Client: The target is a dienelactone hydrolase domain-containing protein: MATVIFFHSVYGLRSLEHEAVERVQAAGHKAFAPDLYDGLIARSIEEGFEFKDEIGWPTICERAEWALAGLPAATVLAGFSMGAAVAASLWPKREKTAGVLFLHGIAAIADNARKGLPLQLHLADPDPFEPEEDVATWRQATARSGTAAEIFRYPGGGHLYTDASLPDYDAKAADLTWKRVIGFLDAIDTRT

The starting minibinder is: MTREELKKATAKEIIAMIRELEAAGPSPKIDRQIRILEPLLQHKSMKEHSPEFVERIVAEIEAE

Folding the sequences together gives this model.
């Protein structure tokens, strides 16, 4: 049994994250999705970034750190877009994490990343929020760190293609993403 | 908006631009303009507020 924490996008904690938790738990793992926005739900990307600014990035990260404090040291860090940056900000303090999942966004590879640590990146193809040059730079960073990164690209939807409440949504890409995420967690479970 | 104005714009200025466009439409043209500005908003906001990420990018540049 693996444990995973999902950090939400600038939209706040919505049905996407609750459904992610349900899928992972139905697969025999533990999952958590904390509310980093204190109940605020954005109706647009610009409102989401306004909430981020009003709350403050240090407060968002502090809330995420508090949510992690009661979880196993090996908890997998996962994030949706902005949430990937939240995961990356906490990763240096979570040296024993069993893996990191980047959904809809790239973010920093921790300087103290364990060699062979499993990573997955899931991006739309194309993703206007993540230029190909930045993805290539991220791949080079994973190679330098010695992490075991997989990169998956999905046509058919927009930036947040797993989110059924948005026009970005693509059911085929979303289903395949979740199958691969669950396979990632299954592999971590058998390794330990 | 000019290329130079977009390069110098803060995240808050981009939010204001998007809101002005929303007030003018909707239309297919306005929707496309908003979709171009949304990735720029993310870049400006996340880069500004992620000091560990910024330090890493600067370090990678300096190593070259």
């Amino acid at each position: 049994m693996a444990t995973v924490i999902f950090f939400h996008s600038v939209y706040g904690l919505r049905s996407l994250e609750h459904e992610a938790v349900e899928r992972v738990q139905a697969a025999g793992h533990k999952a958590f999705a904390p509310d980093l926005y204190d109940g605020l739900i954005a109706r647009s990307i610009e409102e989401g970034f306004e909430f981020k600014d009003e709350i403050g990035w240090p407060t968002i990260c502090e809330r995420a750190e508090w949510a992690l404090a009661g979880l196993p040291a090996a908890t997998v860090l996962a994030g949706f877009s902005m949430g990937a940056a939240v995961a990356a900000s906490l990763w240096p303090k979570r040296e024993k994490t069993a893996g990191v999942l980047f959904l809809h966004g790239i973010a920093a590879i921790a300087d103290n990343a364990r060699k062979g640590l499993p990573l997955q990146l899931h991006l739309a193809d194309p993703d206007p929020f993540e230029p190909e040059e930045d993805v290539a730079t991220w791949r080079q960073a994973t190679a330098r760190s010695g992490t075991a990164a997989e990169i998956f690209r999905y046509p058919g939807g927009g930036h947040l293609y797993t989110d059924a409440s948005l026009p970005d949504y693509d059911a085929k890409a979303a289903d395949l993403t979740w199958k691969r995420v669950i396979g990632f967690l299954d592999a971590i479970d058998t390794r330990t | 908006m000019t290329r130079e104005e977009l390069k110098k714009a803060t995240a808050k200025e981009i939010i204001a631009m998007i809101r002005e466009l929303e007030a003018a439409g909707p239309s297919p043209k306005i929707d496309r303009q908003i979709r171009i500005l949304e990735p720029l908003l993310q870049h400006k906001s996340m880069k500004e507020h992620s000091p560990e990420f910024v330090e890493r990018i600067v370090a990678e540049i300096e190593a070259e």

Where does it sit?

Consultant: Binder helices 2 and 3 meet a target helix bearing Glu46, Phe49, Glu50 and Asp53. Helix 3 also reaches target Trp57, Met82 and the Phe129 loop, while helix 4 lies by target Ala107 and Ala108. All structures and outcomes here are computed predictions, with no binding measurements behind them.

Client: The first round changes binder isoleucine 15 to tyrosine, isoleucine 18 to asparagine and proline 39 to tryptophan. What happens?

Consultant: The variant is expected to be a much weaker binder. The isoleucines cover target Glu46, with Ile15 also reaching Phe49 and Glu50, while the proline rests on target Pro128 and Phe129. Afterwards the binder cannot be placed reliably, and no single mutation can be blamed.

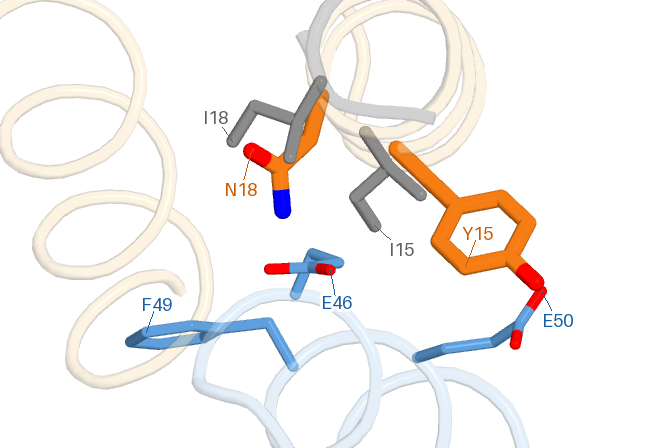
Isoleucine 15 to tyrosine and isoleucine 18 to asparagine, overlaid on the earlier pose, with old side chains gray, new ones orange and target Glu46, Phe49 and Glu50 blue. Here and below, any dashes link polar atoms that lie close in one sampled model; the text goes by what most predictions agree on, which may be fewer bonds.

Client: What about histidine 43 to asparagine, in helix 3?

Consultant: A weaker binder is expected. Neither side chain touches the target steadily. Binder Gln42 loses its hydrogen bond to target Ser81 while binder Arg56 gains a salt bridge to target Glu133, so the cost may be indirect.

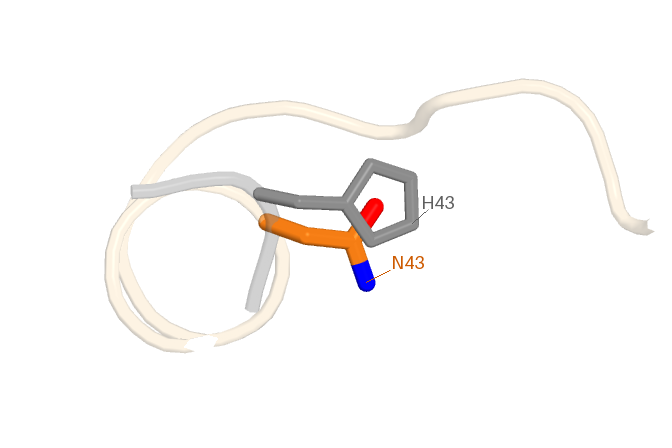
Histidine 43 to asparagine, with no target residue near enough to draw.

Client: And phenylalanine 53 to tyrosine, in helix 4?

Consultant: That is expected to be a weaker binder too. Phenylalanine lies against target Ala107 and Ala108, whereas tyrosine only grazes Asp134, and binder Ile15 loses target Phe49. The added hydroxyl may suit that small nonpolar patch poorly.

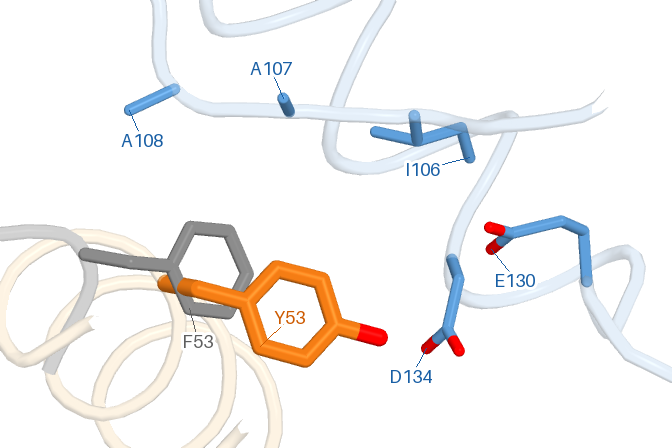
Phenylalanine 53 to tyrosine, near target Ala107, Ala108 and Asp134.

Client: How do leucine 41 to arginine, serine 45 to methionine and histidine 49 to tryptophan fare together?

Consultant: They are expected to give a much weaker binder. Originally the leucine touches target Glu46 and Phe49, the serine hydrogen-bonds to target Lys52, and the histidine meets target Lys52 and Trp57. No dependable arrangement emerges with the larger replacements, possibly because of crowding.

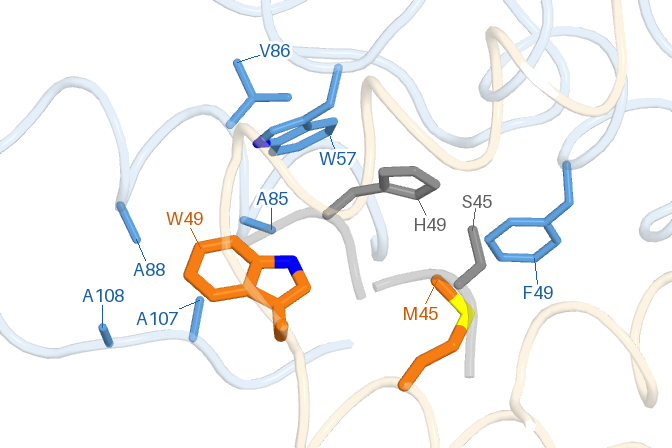
Histidine 49 to tryptophan and serine 45 to methionine, overlaid on the earlier pose near target Phe49, Trp57 and Ala85.

Client: What does glutamate 38 to isoleucine do?

Consultant: Expect a much weaker binder. This helix 3 glutamate touches target Ile45 and Phe129, close to the like charge of Glu46. Isoleucine would remove that repulsion, yet the docking becomes uncertain, which the contacts don't explain.

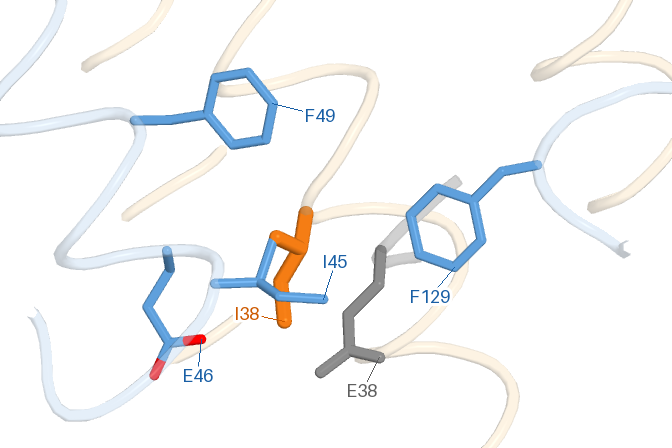
Glutamate 38 to isoleucine, overlaid on the earlier pose near target Ile45, Glu46 and Phe129.

Client: And arginine 19 to tyrosine, glutamate 38 to phenylalanine and proline 39 to serine?

Consultant: This too is expected to be a much weaker binder, with no trustworthy placement. Tyrosine cannot reproduce the arginine's salt bridge to target Glu50, and both other mutations alter contacts with target Phe129. Any of them could contribute.

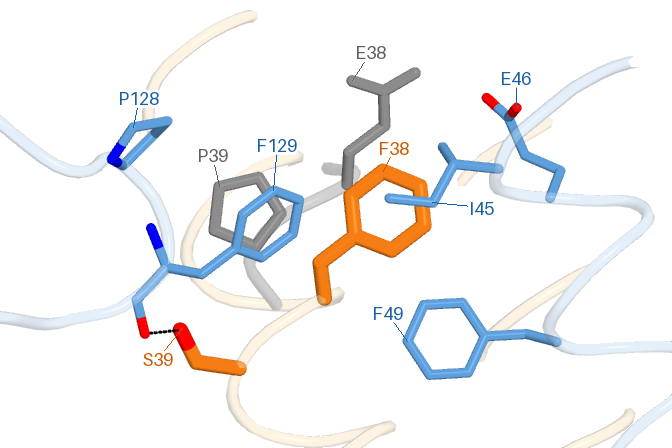
Glutamate 38 to phenylalanine and proline 39 to serine, near target Ile45, Pro128 and Phe129.

Client: What about serine 45 to tryptophan alone?

Consultant: A much weaker binder is expected. The small helix 3 serine fits against target Phe49 and hydrogen-bonds to Lys52. With tryptophan the complex is poorly defined, suggesting too little room for a bulky ring.

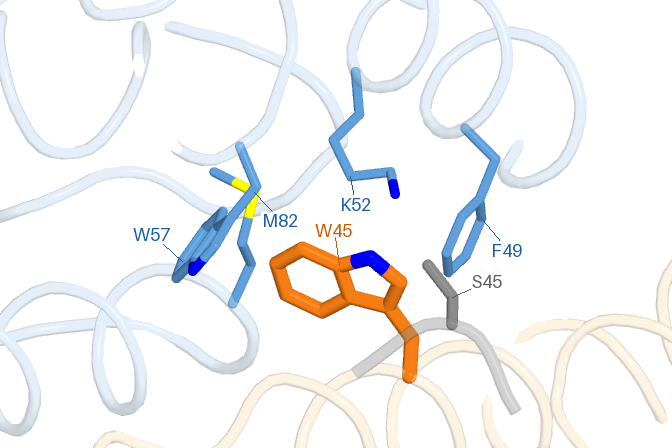
Serine 45 to tryptophan, near target Phe49, Lys52, Trp57 and Met82.

Client: And histidine 49 to phenylalanine, in the binder's loop?

Consultant: It is expected to be a weaker binder. Histidine leans on target Lys52 and Trp57, but phenylalanine keeps no lasting contact. An aromatic ring alone seems insufficient, so histidine's polarity or size may matter.

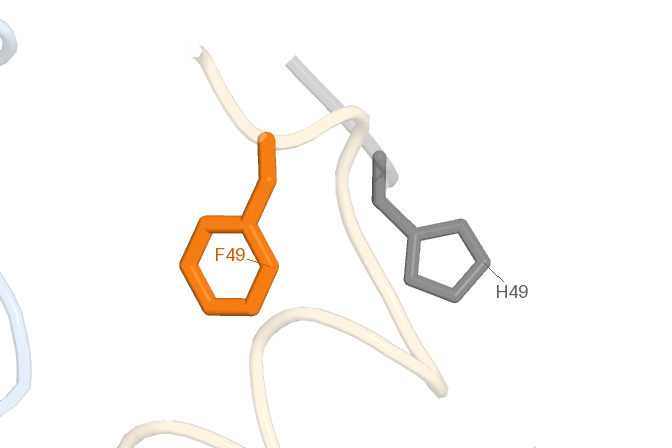
Histidine 49 to phenylalanine, with the old binder overlaid on the new pose and no target residue near enough to draw.

Client: What comes of glutamate 38 to tyrosine, proline 39 to isoleucine and histidine 49 to valine?

Consultant: The expectation is a much weaker binder. The original residues touch target Ile45, the Phe129 loop and Trp57, and the variant finds no convincing position. Each design so far with an uncharged, largely hydrophobic residue at binder position 38 fares badly, though this round doesn't isolate it.

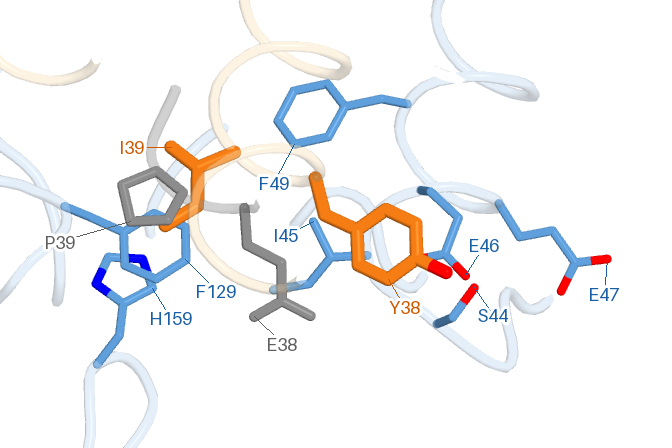
Glutamate 38 to tyrosine and proline 39 to isoleucine, overlaid on the earlier pose near target Ile45, Glu46 and Phe129.

Client: How about lysine 12 to tyrosine, in helix 2?

Consultant: Again, a much weaker binder is expected. Lysine forms a salt bridge with target Asp53, and with neutral tyrosine the placement is unreliable. The starting design may depend on that charge pair.

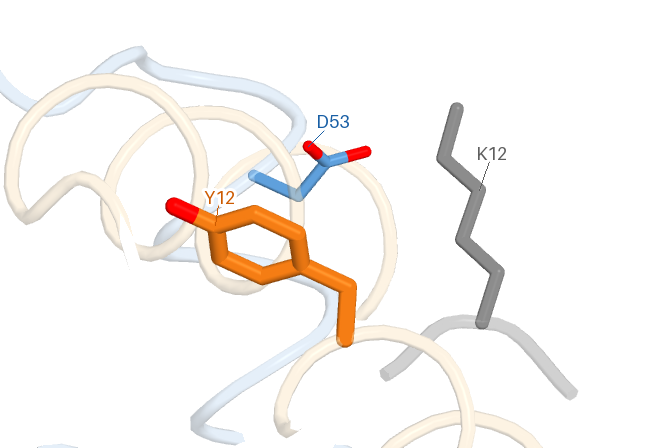
Lysine 12 to tyrosine, overlaid on the earlier pose near target Asp53.

Client: And glutamine 42 to tyrosine, histidine 43 to asparagine and serine 50 to alanine?

Consultant: This is expected to be a stronger binder, and it replaces the starting design as the baseline. Tyr42 keeps glutamine's contacts with target Phe49 and Phe129, but hydrogen-bonds to Glu130 instead of Ser81. Binder positions 43 and 50, previously without steady partners, now brush the target: asparagine at Phe129 and Asp134, alanine at Ala108. Binder Arg56 gains target Pro131, while binder Lys12 loses its salt bridge.

A ring meeting two phenylalanines is a plausible explanation, especially as Asn43 alone fares worse, but the three mutations share the credit.

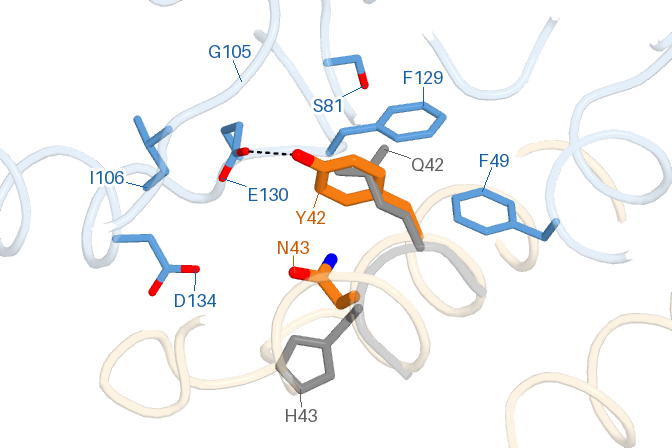
Glutamine 42 to tyrosine and histidine 43 to asparagine, near target Phe49, Ser81, Phe129 and Glu130.

Client: On that baseline, what does proline 39 to isoleucine do?

Consultant: Predicted binding is about the same, so proline stays. Both residues rest on target Pro128 and Phe129, suggesting either nonpolar side chain serves. Binder Arg35 gains target Phe129, but binder Ser45 loses a hydrogen bond to target Lys52, and binder Arg56 leaves Pro131.

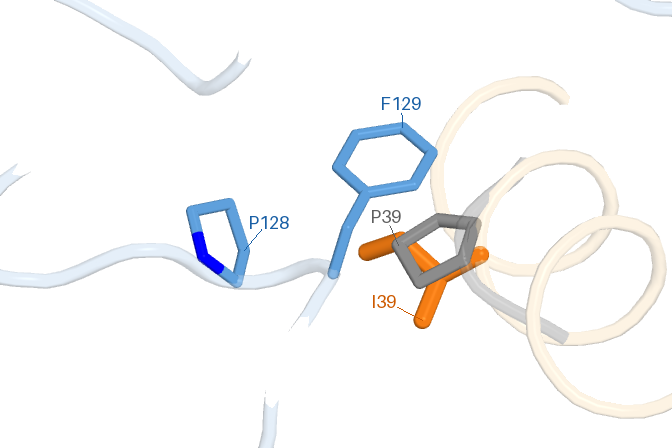
Proline 39 to isoleucine, beside target Pro128 and Phe129.

Client: What about leucine 41 to aspartate, valine 54 to alanine and arginine 56 to lysine?

Consultant: That is expected to be a much weaker binder, and its docking is unresolved. In the baseline, the leucine meets target Glu46 and Phe49, the valine's backbone hydrogen-bonds to target Asp134, and the arginine pairs with target Glu133. Aspartate beside Glu46 could be repelled, although the helix 4 mutations may also matter.

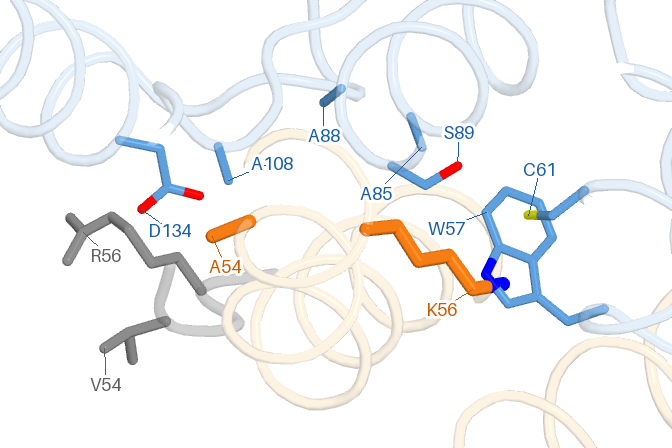
Arginine 56 to lysine and valine 54 to alanine, overlaid on the earlier pose with target Trp57, Ala108 and Asp134.

Client: And methionine 46 to alanine, in helix 3?

Consultant: Expect a much weaker binder. Methionine reaches target Phe49, Lys52, Trp57 and Met82, and alanine holds none of them. Binder Lys12 regains its salt bridge, but that apparently cannot make up for leaving this largely hydrophobic pocket empty.

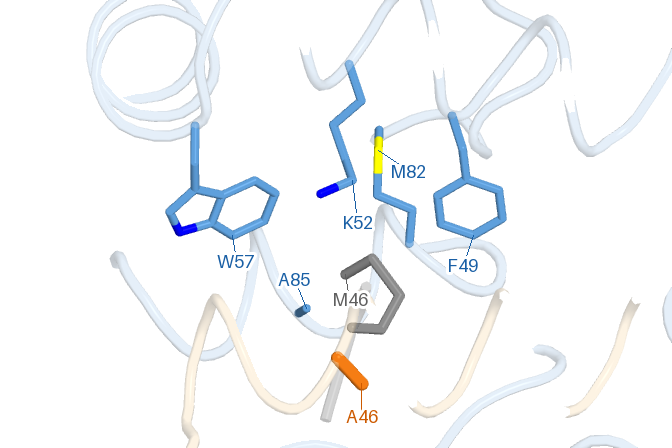
Methionine 46 to alanine, among target Phe49, Lys52, Trp57 and Met82.

Client: How does proline 26 to glycine fare?

Consultant: It is expected to be a stronger binder and becomes the baseline. Neither residue contacts the target steadily from this loop, though binder Val54 gains contact with target Glu133. A more flexible loop might let the helices settle, but the contacts leave the cause open.

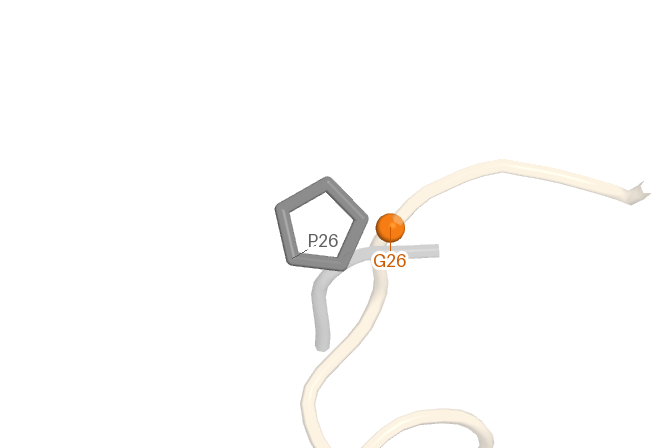
Proline 26 to glycine, with no target residue near enough to draw.

Client: And glutamate 38 to lysine?

Consultant: A comparable binder is expected, so glutamate stays. Lysine still touches target Ile45 and turns the repulsion with Glu46 into a salt bridge. Binder Ser45 and Arg56 gain polar contacts, while binder Val54 loses target Glu133 and Asp134, so the changes may offset one another.

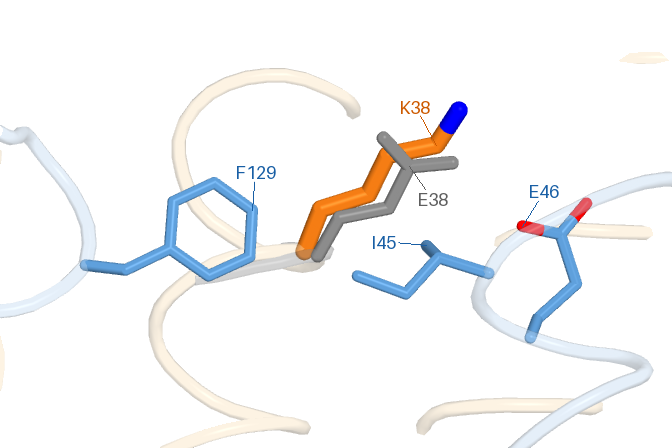
Glutamate 38 to lysine, near target Ile45, Glu46 and Phe129.

Client: What about glutamate 22 to lysine, in helix 2?

Consultant: A stronger binder is expected, and the mutation joins the baseline. Glutamate puts a like charge near target Glu46, whereas lysine lies against it and forms a salt bridge. Binder Val54 again loses its contacts, and Arg56 pairs with target Asp134. Attraction plus added packing probably explains the gain.

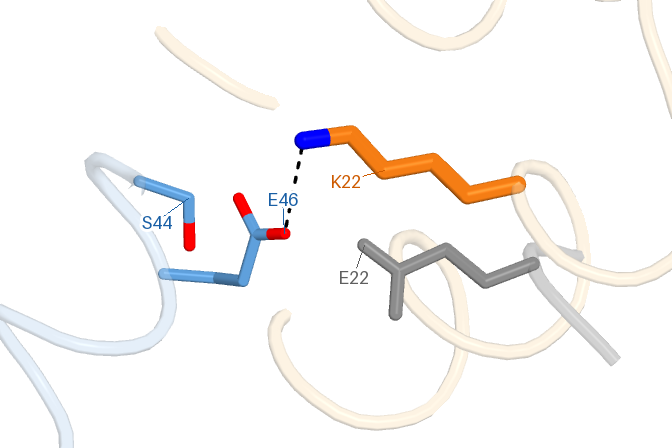
Glutamate 22 to lysine, near target Ser44 and Glu46.

Client: And aspartate 31 to glutamate, proline 39 to isoleucine and phenylalanine 53 to arginine?

Consultant: Expected binding is essentially unchanged, and the baseline stands. Binder position 31 still has no steady partner, and isoleucine keeps proline's contacts. Arg53 forms a salt bridge with target Asp134, where the phenylalanine by now has no regular contact. Losses elsewhere, including binder Asn43's hydrogen bond to the target Phe129 backbone, may cancel that.

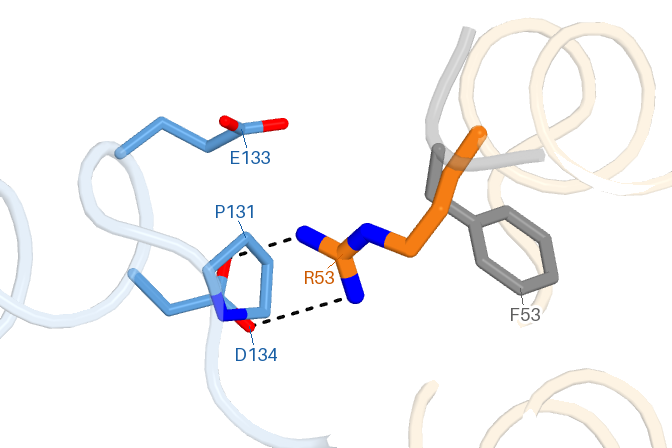
Phenylalanine 53 to arginine, near target Pro131, Glu133 and Asp134.

Client: Which design is best overall?

Consultant: The one carrying glutamine 42 to tyrosine, histidine 43 to asparagine, serine 50 to alanine, proline 26 to glycine and glutamate 22 to lysine. It is expected to be a much stronger binder than the start, with a confidently modelled interface: MTREELKKATAKEIIAMIRELKAAGGSPKIDRQIRILEPLLYNKSMKEHAPEFVERIVAEIEAE

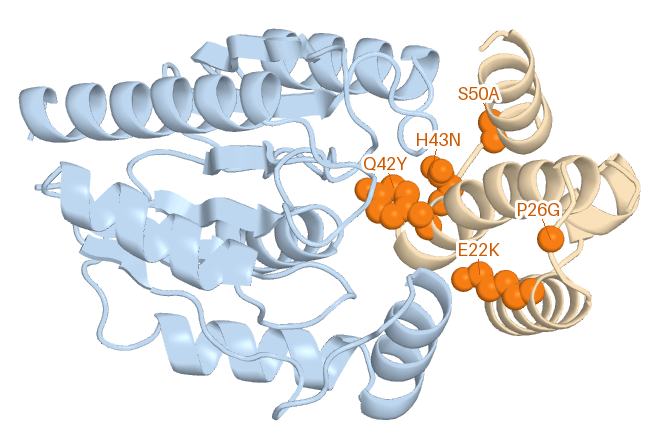
The final complex, with the target pale blue, the binder pale orange and mutated side chains as orange spheres.

Client: So what does this target want from a binder?

Consultant: The predictions favor a hydrophobic centre with positive charges around it. Binder Ile15, Leu41 and Met46 cover target Phe49, with the long methionine also reaching Trp57 and Met82. Binder Tyr42 spans target Phe49 and Phe129 and hydrogen-bonds to Glu130, while proline or isoleucine at binder position 39 covers the same loop.

Around that centre, binder Lys12, Arg19 and Lys22 pair with target Asp53, Glu50 and Glu46 respectively, and binder Lys47 and Arg56 meet target Glu130, Glu133 and Asp134. Extra salt bridges from binder positions 38 and 53 bring no clear gain. The predictions argue against shortening Met46, putting bulk at position 45, replacing Lys12 or His49 with tyrosine or phenylalanine respectively, and trading the charged side chain at position 38 for a hydrophobic one.